# A nanobody against a putative pre-16S rRNA nuclease

The target is the putative pre-16S rRNA nuclease of Candidatus Kinetoplastibacterium: MHVMIEEVILSFDFGIKKIGVALGNTLTFESRPLEIIRSEKNSVRFDRIDFLLREWGVDHVIIGLPLNKDGSDQEMTSRCRRFANQIKGRFNVKVDFIDERYSSIEAQALLSKNDILEDAVAAAVILKDYLINIKNDLYSR

The starting nanobody, numbered sequentially along its chain, is: EVQLVESGGGLVQAGESLRLSCAASGSISDALLMGWYRQPPGKQREGVAAITSFGVEDYAESVKGRFAISKANAKNTVYLQMNSLRPEDTAVYYCKVMGLKGLYWGQGTQVTVSS

Predicted structure:
Amino acid sequence: MHVMIEEVILSFDFGIKKIGVALGNTLTFESRPLEIIRSEKNSVRFDRIDFLLREWGVDHVIIGLPLNKDGSDQEMTSRCRRFANQIKGRFNVKVDFIDERYSSIEAQALLSKNDILEDAVAAAVILKDYLINIKNDLYSR
Amino acid sequence: EVQLVESGGGLVQAGESLRLSCAASGSISDALLMGWYRQPPGKQREGVAAITSFGVEDYAESVKGRFAISKANAKNTVYLQMNSLRPEDTAVYYCKVMGLKGLYWGQGTQVTVSS
């Protein structure tokens, strides 16, 4: 088994009023709920994101992309794309999307209804799906 | 695998305080998330407070400034300090732990706040 270069990954579950945040890495393939950013104000949001990127030495940002069941855009889809572009432009960090329609059984085990930190758990699910895909690709080679 | 037992509930008057405890049968130092939930009479269960493995706390708006969640890893215990209690805080309170292998729930403890 070849050891992948470790990346520290921050994931977001974007919402208009709240942004769920999770943290993980490609060494252990673990995903953990981190926090919720509770502000609609861009200056507050991006100051906090800047802090988190620096504090954790983040190499890669993953954002959940909400789509309709048929794959068409929702209203939130364009807002998520704009949020991703703002991160990329402000912080020059690698940003990718994860399609939220097809979460894995392992990632789904993290879900809980009526969770106080529900958005942070959702971000952790998004990141877990990404990490599972990376892990599977490594072991299939 | 992890069993959770809540205690500390009871009957109190409005304005009083209670401290709930949730004793775990195993280590909670590796838990991804820990929290308190409540089910008021005739209503759906709702989240009250939670704490991440990074120590970040979050609260329902209705309890902010009155309730405080904490954990003591050495005692495998999660706490909920409830101050300035109101009749609408009356509910069965449940502890939840999200571990690496799944979700664990306690059996609940009754809190009743009389006016």
């Amino acid at each position: 088994m070849h050891v992948m270069i470790e990346e520290v990954i921050l994931s977001f579950d974007f919402g208009i009023k709240k942004i769920g945040v999770a943290l993980g890495n490609t060494l252990t393939f673990e995903s953990r709920p981190l926090e919720i950013i509770r502000s609609e104000k861009n200056s507050v949001r991006f100051d906090r994101i800047d802090f988190l990127l620096r504090e954790w030495g983040v190499d890669h940002v993953i954002i959940g992309l909400p789509l309709n069941k048929d794959g068409s855009d929702q209203e939130m889809t364009s807002r998520c794309r704009r949020f991703a572009n703002q991160i990329k432009g402000r912080f020059n960090v690698k940003v990718d999307f994860i399609d939220e329609r097809y979460s894995s059984i392992e990632a789904q085990a993290l879900l809980s209804k009526n969770d106080i930190l529900e958005d942070a758990v959702a971000a952790a699910v998004i990141l877990k799906d990404y990490l599972i895909n990376i892990k599977n690709d490594l072991y299939s080679r | 695998e992890v069993q959770l037992v809540e205690s500390g509930g009871g009957l109190v008057q409005a304005g009083e305080s209670l401290r709930l405890s949730c004793a775990a049968s195993g280590s909670i130092s590796d838990a991804l998330l820990m929290g308190w939930y409540r089910q008021p009479p005739g209503k759906q269960r709702e989240g009250v407070a939670a704490i991440t493995s990074f120590g970040v706390e979050d609260y329902a708006e209705s309890v902010k400034g009155r309730f405080a969640i904490s954990k003591a890893n050495a005692k495998n215990t999660v706490y909920l300090q409830m101050n300035s209690l109101r009749p609408e805080d009356t509910a069965v309170y449940y502890c939840k732990v999200m571990g690496l292998k799944g979700l664990y729930w306690g059996q609940g403890t009754q809190v009743t706040v009389s006016s």

Every structure and effect on binding here is a computed prediction, presumably a reasonable guess, and none is measured.

## The CDR2 and CDR1 loops

Problem: What does the D58Y swap do to the binder's recognition of the target?

Solution: Predicted recognition suffers badly, so the starting design remains the parent sequence, the best so far on which each variant is built. Asp58 in CDR2 forms a salt bridge with target Arg38 and rests against target Ile116 and Leu117. With tyrosine, no reliable binding arrangement emerges. The lost negative charge is a plausible cause, though the bulky ring may also matter.

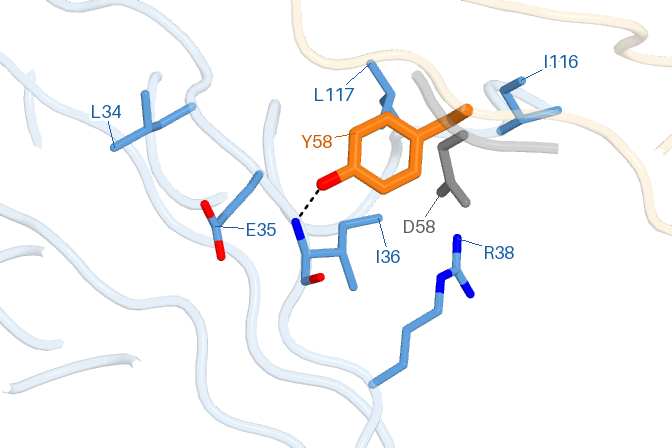
D58Y is shown near target Arg38, Ile116 and Leu117, with the old side chain gray, the new one orange and target residues blue. Dashes in these pictures mark polar contacts in a single prediction; the text counts only contacts that most of the models share.

Problem: Where does the variant with F54M and L100N land relative to the parent sequence?

Solution: Far below it in predicted binding. Phe54 in CDR2 nestles among target Leu23, Arg32, Pro33, Leu34 and Trp56, whereas Leu100 in CDR3 only grazes target Glu30. The variant cannot be placed on the target with confidence. We might suspect the loss of a rigid ring from that largely hydrophobic patch, but the two swaps cannot be judged separately.

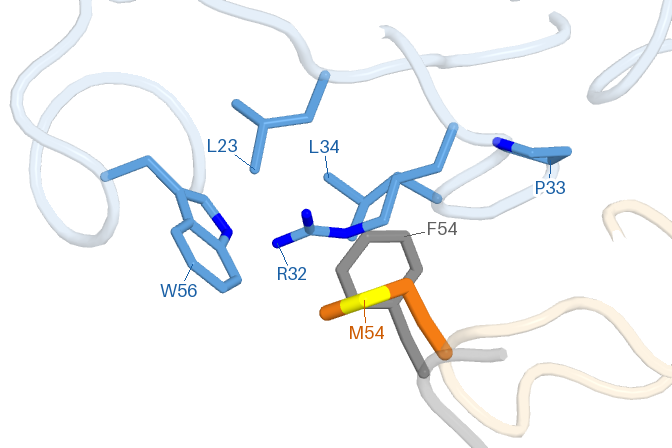
F54M is shown among target Leu23, Arg32, Pro33, Leu34 and Trp56.

Problem: Is the M34V variant an improvement over the parent sequence?

Solution: Yes, a predicted improvement, and it becomes the parent sequence. Neither methionine nor valine at this CDR1 position keeps a steady contact with the target, so contacts do not explain the gain. This position usually faces the nanobody's core, where a shorter, branched side chain might alter how the loop sits.

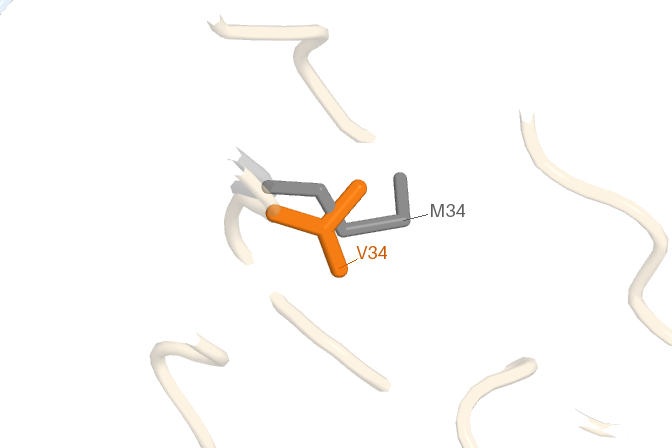
M34V is shown with no target residue close enough to draw.

## CDR3, CDR1 and the surface around target Val121

Problem: What happens to binding in the M98R variant?

Solution: It likely drops sharply, and the swap is discarded. Met98 in CDR3 lies against Leu110 and Val121, both in target helices, while the arginine variant finds no dependable fit. Presumably these greasy side chains offer nothing to repay the cost of stripping water from a charge.

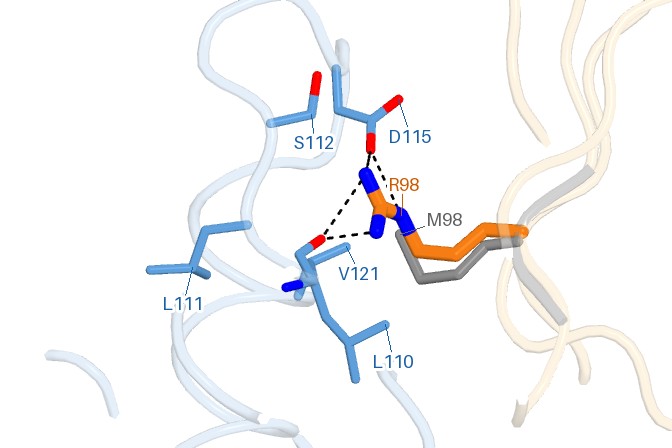
M98R is shown near target Leu110, Asp115 and Val121.

Problem: Is the G102K variant a stronger binder?

Solution: No, it is predicted to bind about as well, and Gly102 stays. This CDR3 position makes no lasting target contact as glycine or as lysine, so the added charge probably just sits in water.

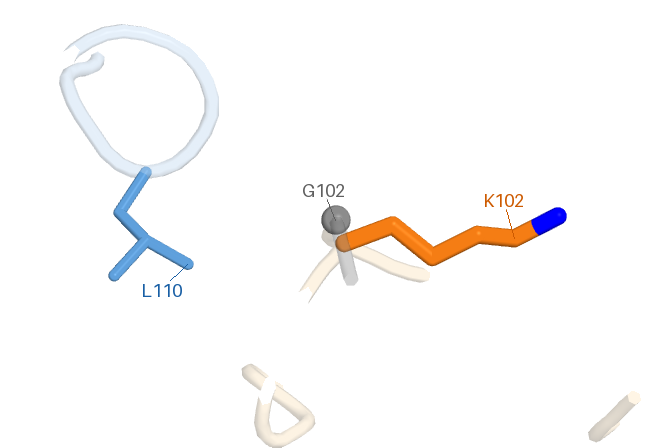
G102K is shown with target Leu110.

Problem: How do G102L and L103F together affect recognition of the target?

Solution: Predicted recognition suffers, and neither swap is kept. Binder position 102 still has no steady partner, and Phe103 brushes target Ala109 and Leu110 as lightly as Leu103 does. The added hydrophobic surface buys no new contact, but that leaves the decline unexplained, and either swap could be responsible.

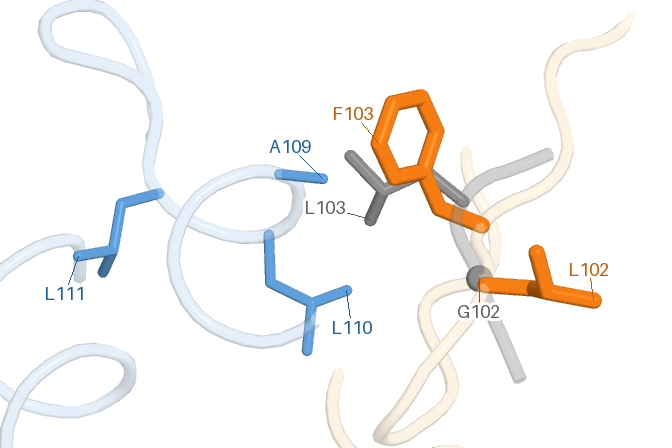
G102L and L103F are shown near target Ala109, Leu110 and Leu111.

Problem: Where does the L103W variant land relative to the parent sequence?

Solution: Above it in predicted binding, so Trp103 joins Val34 in the parent sequence. Where leucine only skims target Ala109 and Leu110, tryptophan makes a hydrogen bond to the backbone of Leu110. Its ring carries an NH donor that leucine and phenylalanine side chains lack, which may explain the gain. Binder Leu33 also picks up a contact with target Pro33.

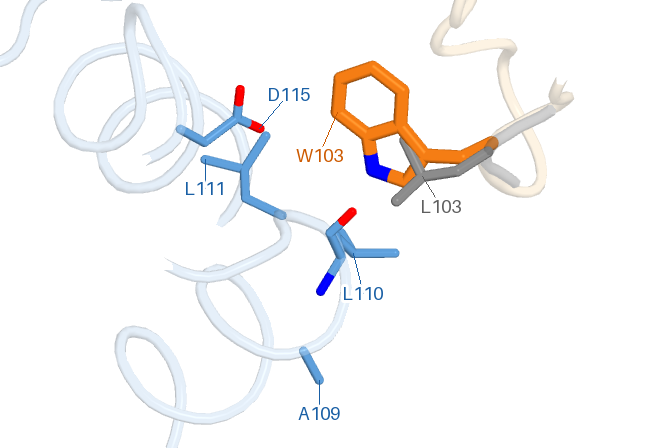
L103W is shown near target Ala109, Leu110, Leu111 and Asp115.

Problem: With Trp103 in place, is the M98R variant an improvement?

Solution: No, it is predicted to be a large step backward, and Met98 stays. The methionine now touches target Pro33 as well as Leu110 and Val121, and arginine again leaves the binder's placement uncertain. The same result in two backgrounds strengthens the inference that this hydrophobic spot is a poor home for a charge.

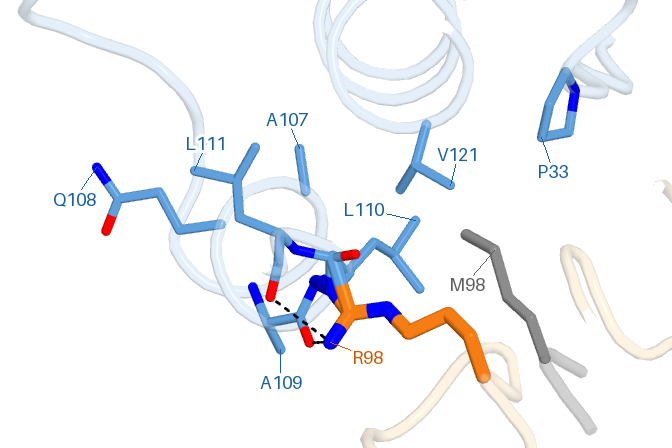
M98R is shown near target Pro33, Leu110 and Val121.

Problem: What happens to binding in the L33I variant?

Solution: It likely stays put, and the parent sequence keeps Leu33. Either isomer at this CDR1 position presses against target Pro33 and Leu117, which appear indifferent to where the side chain branches. Binder Leu32 gains contact with target Pro33, and binder Tyr37 with target Ile116, without evident benefit.

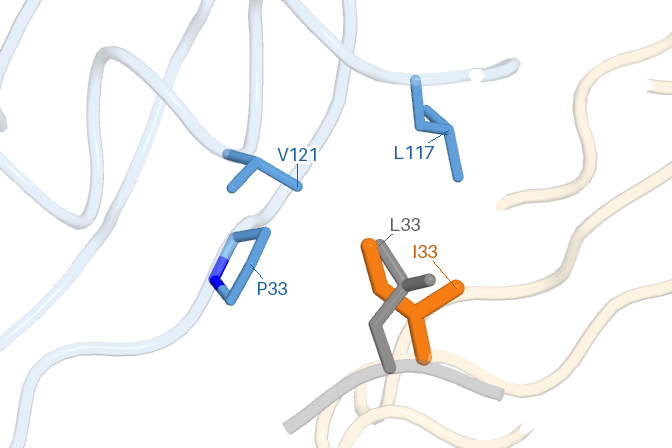
L33I is shown with target Pro33, Leu117 and Val121.

## CDR2 and the surface around target Leu34 and Leu117

Problem: Is the F54W variant a stronger binder?

Solution: No, it is predicted to be far weaker, and Phe54 stays. Phenylalanine fits against target Leu23, Trp56 and the strand from Arg32 to Leu34, whereas tryptophan yields no trustworthy complex. Being aromatic is apparently not enough, and the double ring may be too large for the space.

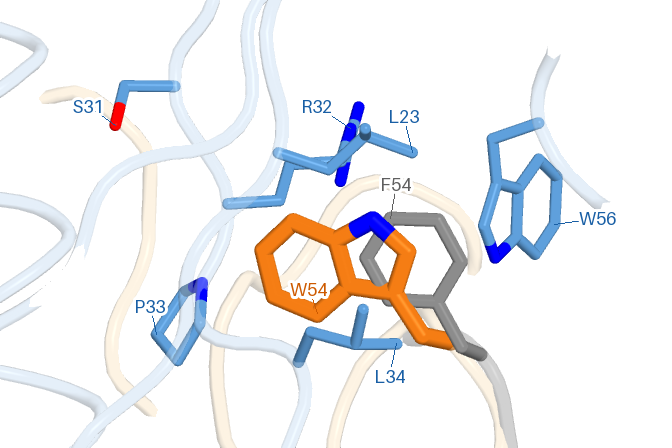
F54W is overlaid on the parent sequence's pose, among target Leu23, Arg32, Pro33, Leu34 and Trp56.

Problem: What do S53T and D58G together do to recognition of the target?

Solution: Predicted recognition suffers greatly, and both swaps are dropped. Binder Ser53 makes only glancing contact with target Arg32, while Asp58 pairs with target Arg38 and touches Leu117. The variant has no clear bound position. Glycine cannot form that salt bridge, which makes it the likelier culprit, though threonine may contribute.

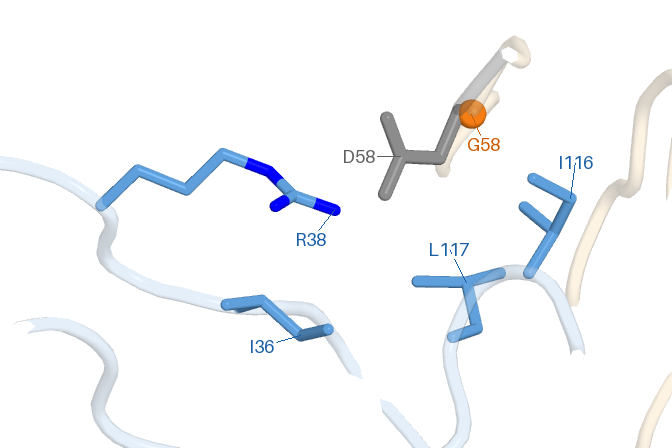
D58G is overlaid on the parent sequence's pose, near target Ile36, Arg38, Ile116 and Leu117.

Problem: Where does the D58N variant land relative to the parent sequence?

Solution: Far below it, by prediction, so Asp58 stays. Asparagine is nearly the size of aspartate but neutral, so it cannot make the salt bridge to target Arg38, and no convincing complex is found. With shape so little changed, this points to charge as what the position needs.

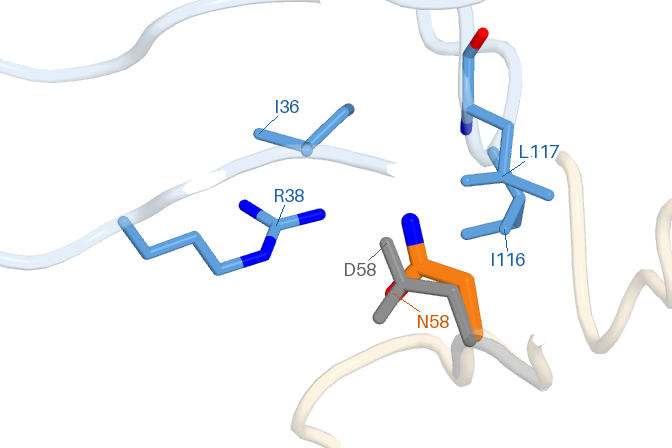
D58N is overlaid on the parent sequence's pose, near target Ile36, Arg38, Ile116 and Leu117.

Problem: Is the variant with A50L and L100Y an improvement?

Solution: No, predicted binding takes a large step backward, and neither swap is kept. The small Ala50 in CDR2 sits against target Ile116 and Leu117, while Leu100 in CDR3 has no steady partner. How the variant would dock is unresolved. Leucine at binder position 50 may crowd the target's loop, but the tyrosine cannot be ruled out.

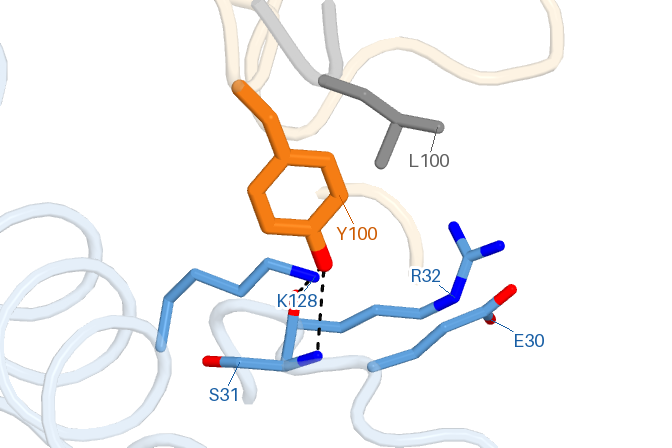
L100Y is shown near target Glu30, Ser31, Arg32 and Lys128.

Problem: What happens to binding in the D58E variant?

Solution: It likely holds level, and the parent sequence is unchanged. Glutamate preserves the salt bridge to target Arg38 and the contact with Leu117, and also reaches Ile116. It is the only replacement tried here that keeps the charge and the only one tolerated, suggesting that charge matters more than exact length.

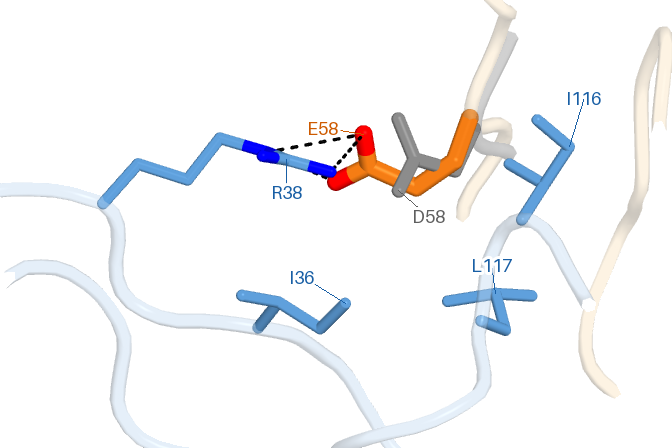
D58E is shown near target Ile36, Arg38, Ile116 and Leu117.

Problem: Is the variant with V56M and E57P a stronger binder?

Solution: Yes, it is predicted to be stronger, and both swaps enter the parent sequence. Binder Val56 touches target Glu35, and the longer methionine reaches target Leu34 as well. Binder position 57 has no steady target contact before or after, though proline might stiffen CDR2. Neither swap can take the credit alone. The gain comes even though binder Lys64 now lies near target Arg38, another positive charge.

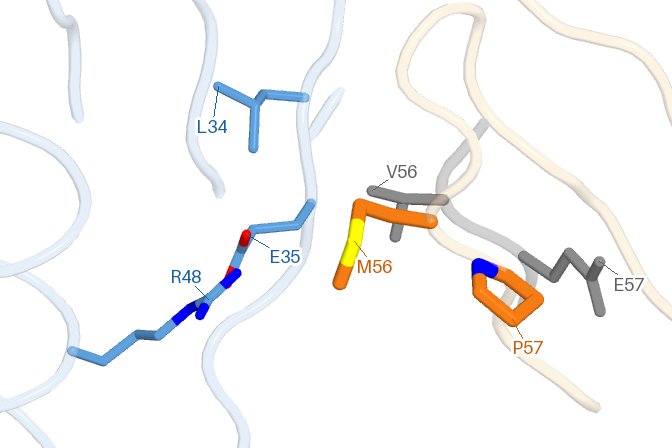
V56M and E57P are shown near target Leu34, Glu35 and Arg48.

Problem: With Met56 and Pro57 in place, how does L33I affect recognition of the target?

Solution: Predicted recognition looks essentially the same, and Leu33 stays. Isoleucine again keeps the contacts with target Pro33 and Leu117, so the two isomers seem interchangeable here. Binder Tyr37 loses its packing against target Asp115 at no apparent cost.

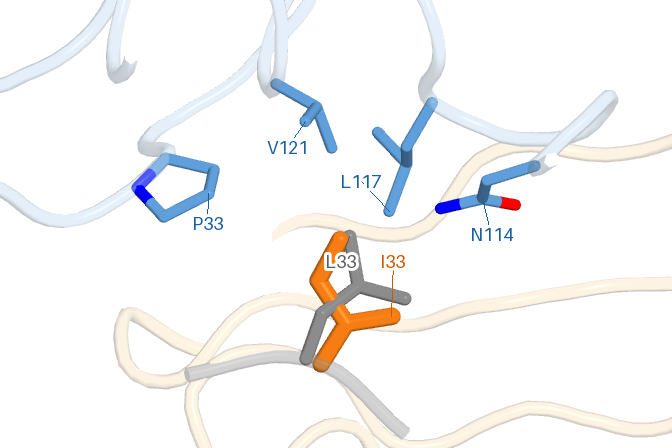
L33I is shown near target Pro33, Asn114, Leu117 and Val121.

## The whole interface

The best design carries M34V, V56M, E57P and L103W, and is predicted to bind far better than the start, with a confidently modelled interface. Its sequence is: EVQLVESGGGLVQAGESLRLSCAASGSISDALLVGWYRQPPGKQREGVAAITSFGMPDYAESVKGRFAISKANAKNTVYLQMNSLRPEDTAVYYCKVMGLKGWYWGQGTQVTVSS

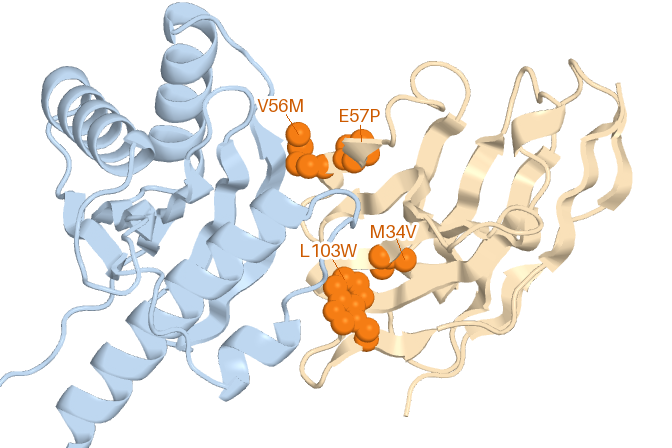
The final complex is shown with the target pale blue, the binder pale orange and the side chains changed from the start as orange spheres.

What, then, does this target want from a binder? In CDR2, the predictions favor a negative charge at position 58, either aspartate or glutamate, facing target Arg38, and phenylalanine at 54 against the patch around target Leu34 and Trp56. They also favor nonpolar side chains at binder positions 98 and 33: methionine against target Leu110 and Val121, and leucine or isoleucine against target Pro33 and Leu117.

Around these, they favor binder Val34, the pairing of Met56 with Pro57, and Trp103. In the final model that tryptophan leans on target Ser112 instead of bonding to Leu110, so its benefit may not rest on one hydrogen bond. Binder Thr52 bonds to the backbone of target Leu34, and binder Tyr37 and Lys96 hold target Asp115, though no variant tests them.

The predictions argue against neutralising binder position 58, putting arginine at 98, or enlarging Phe54 to tryptophan. Methionine at 54 and leucine at 50 also look best avoided, with less certainty because each is tried only alongside another swap.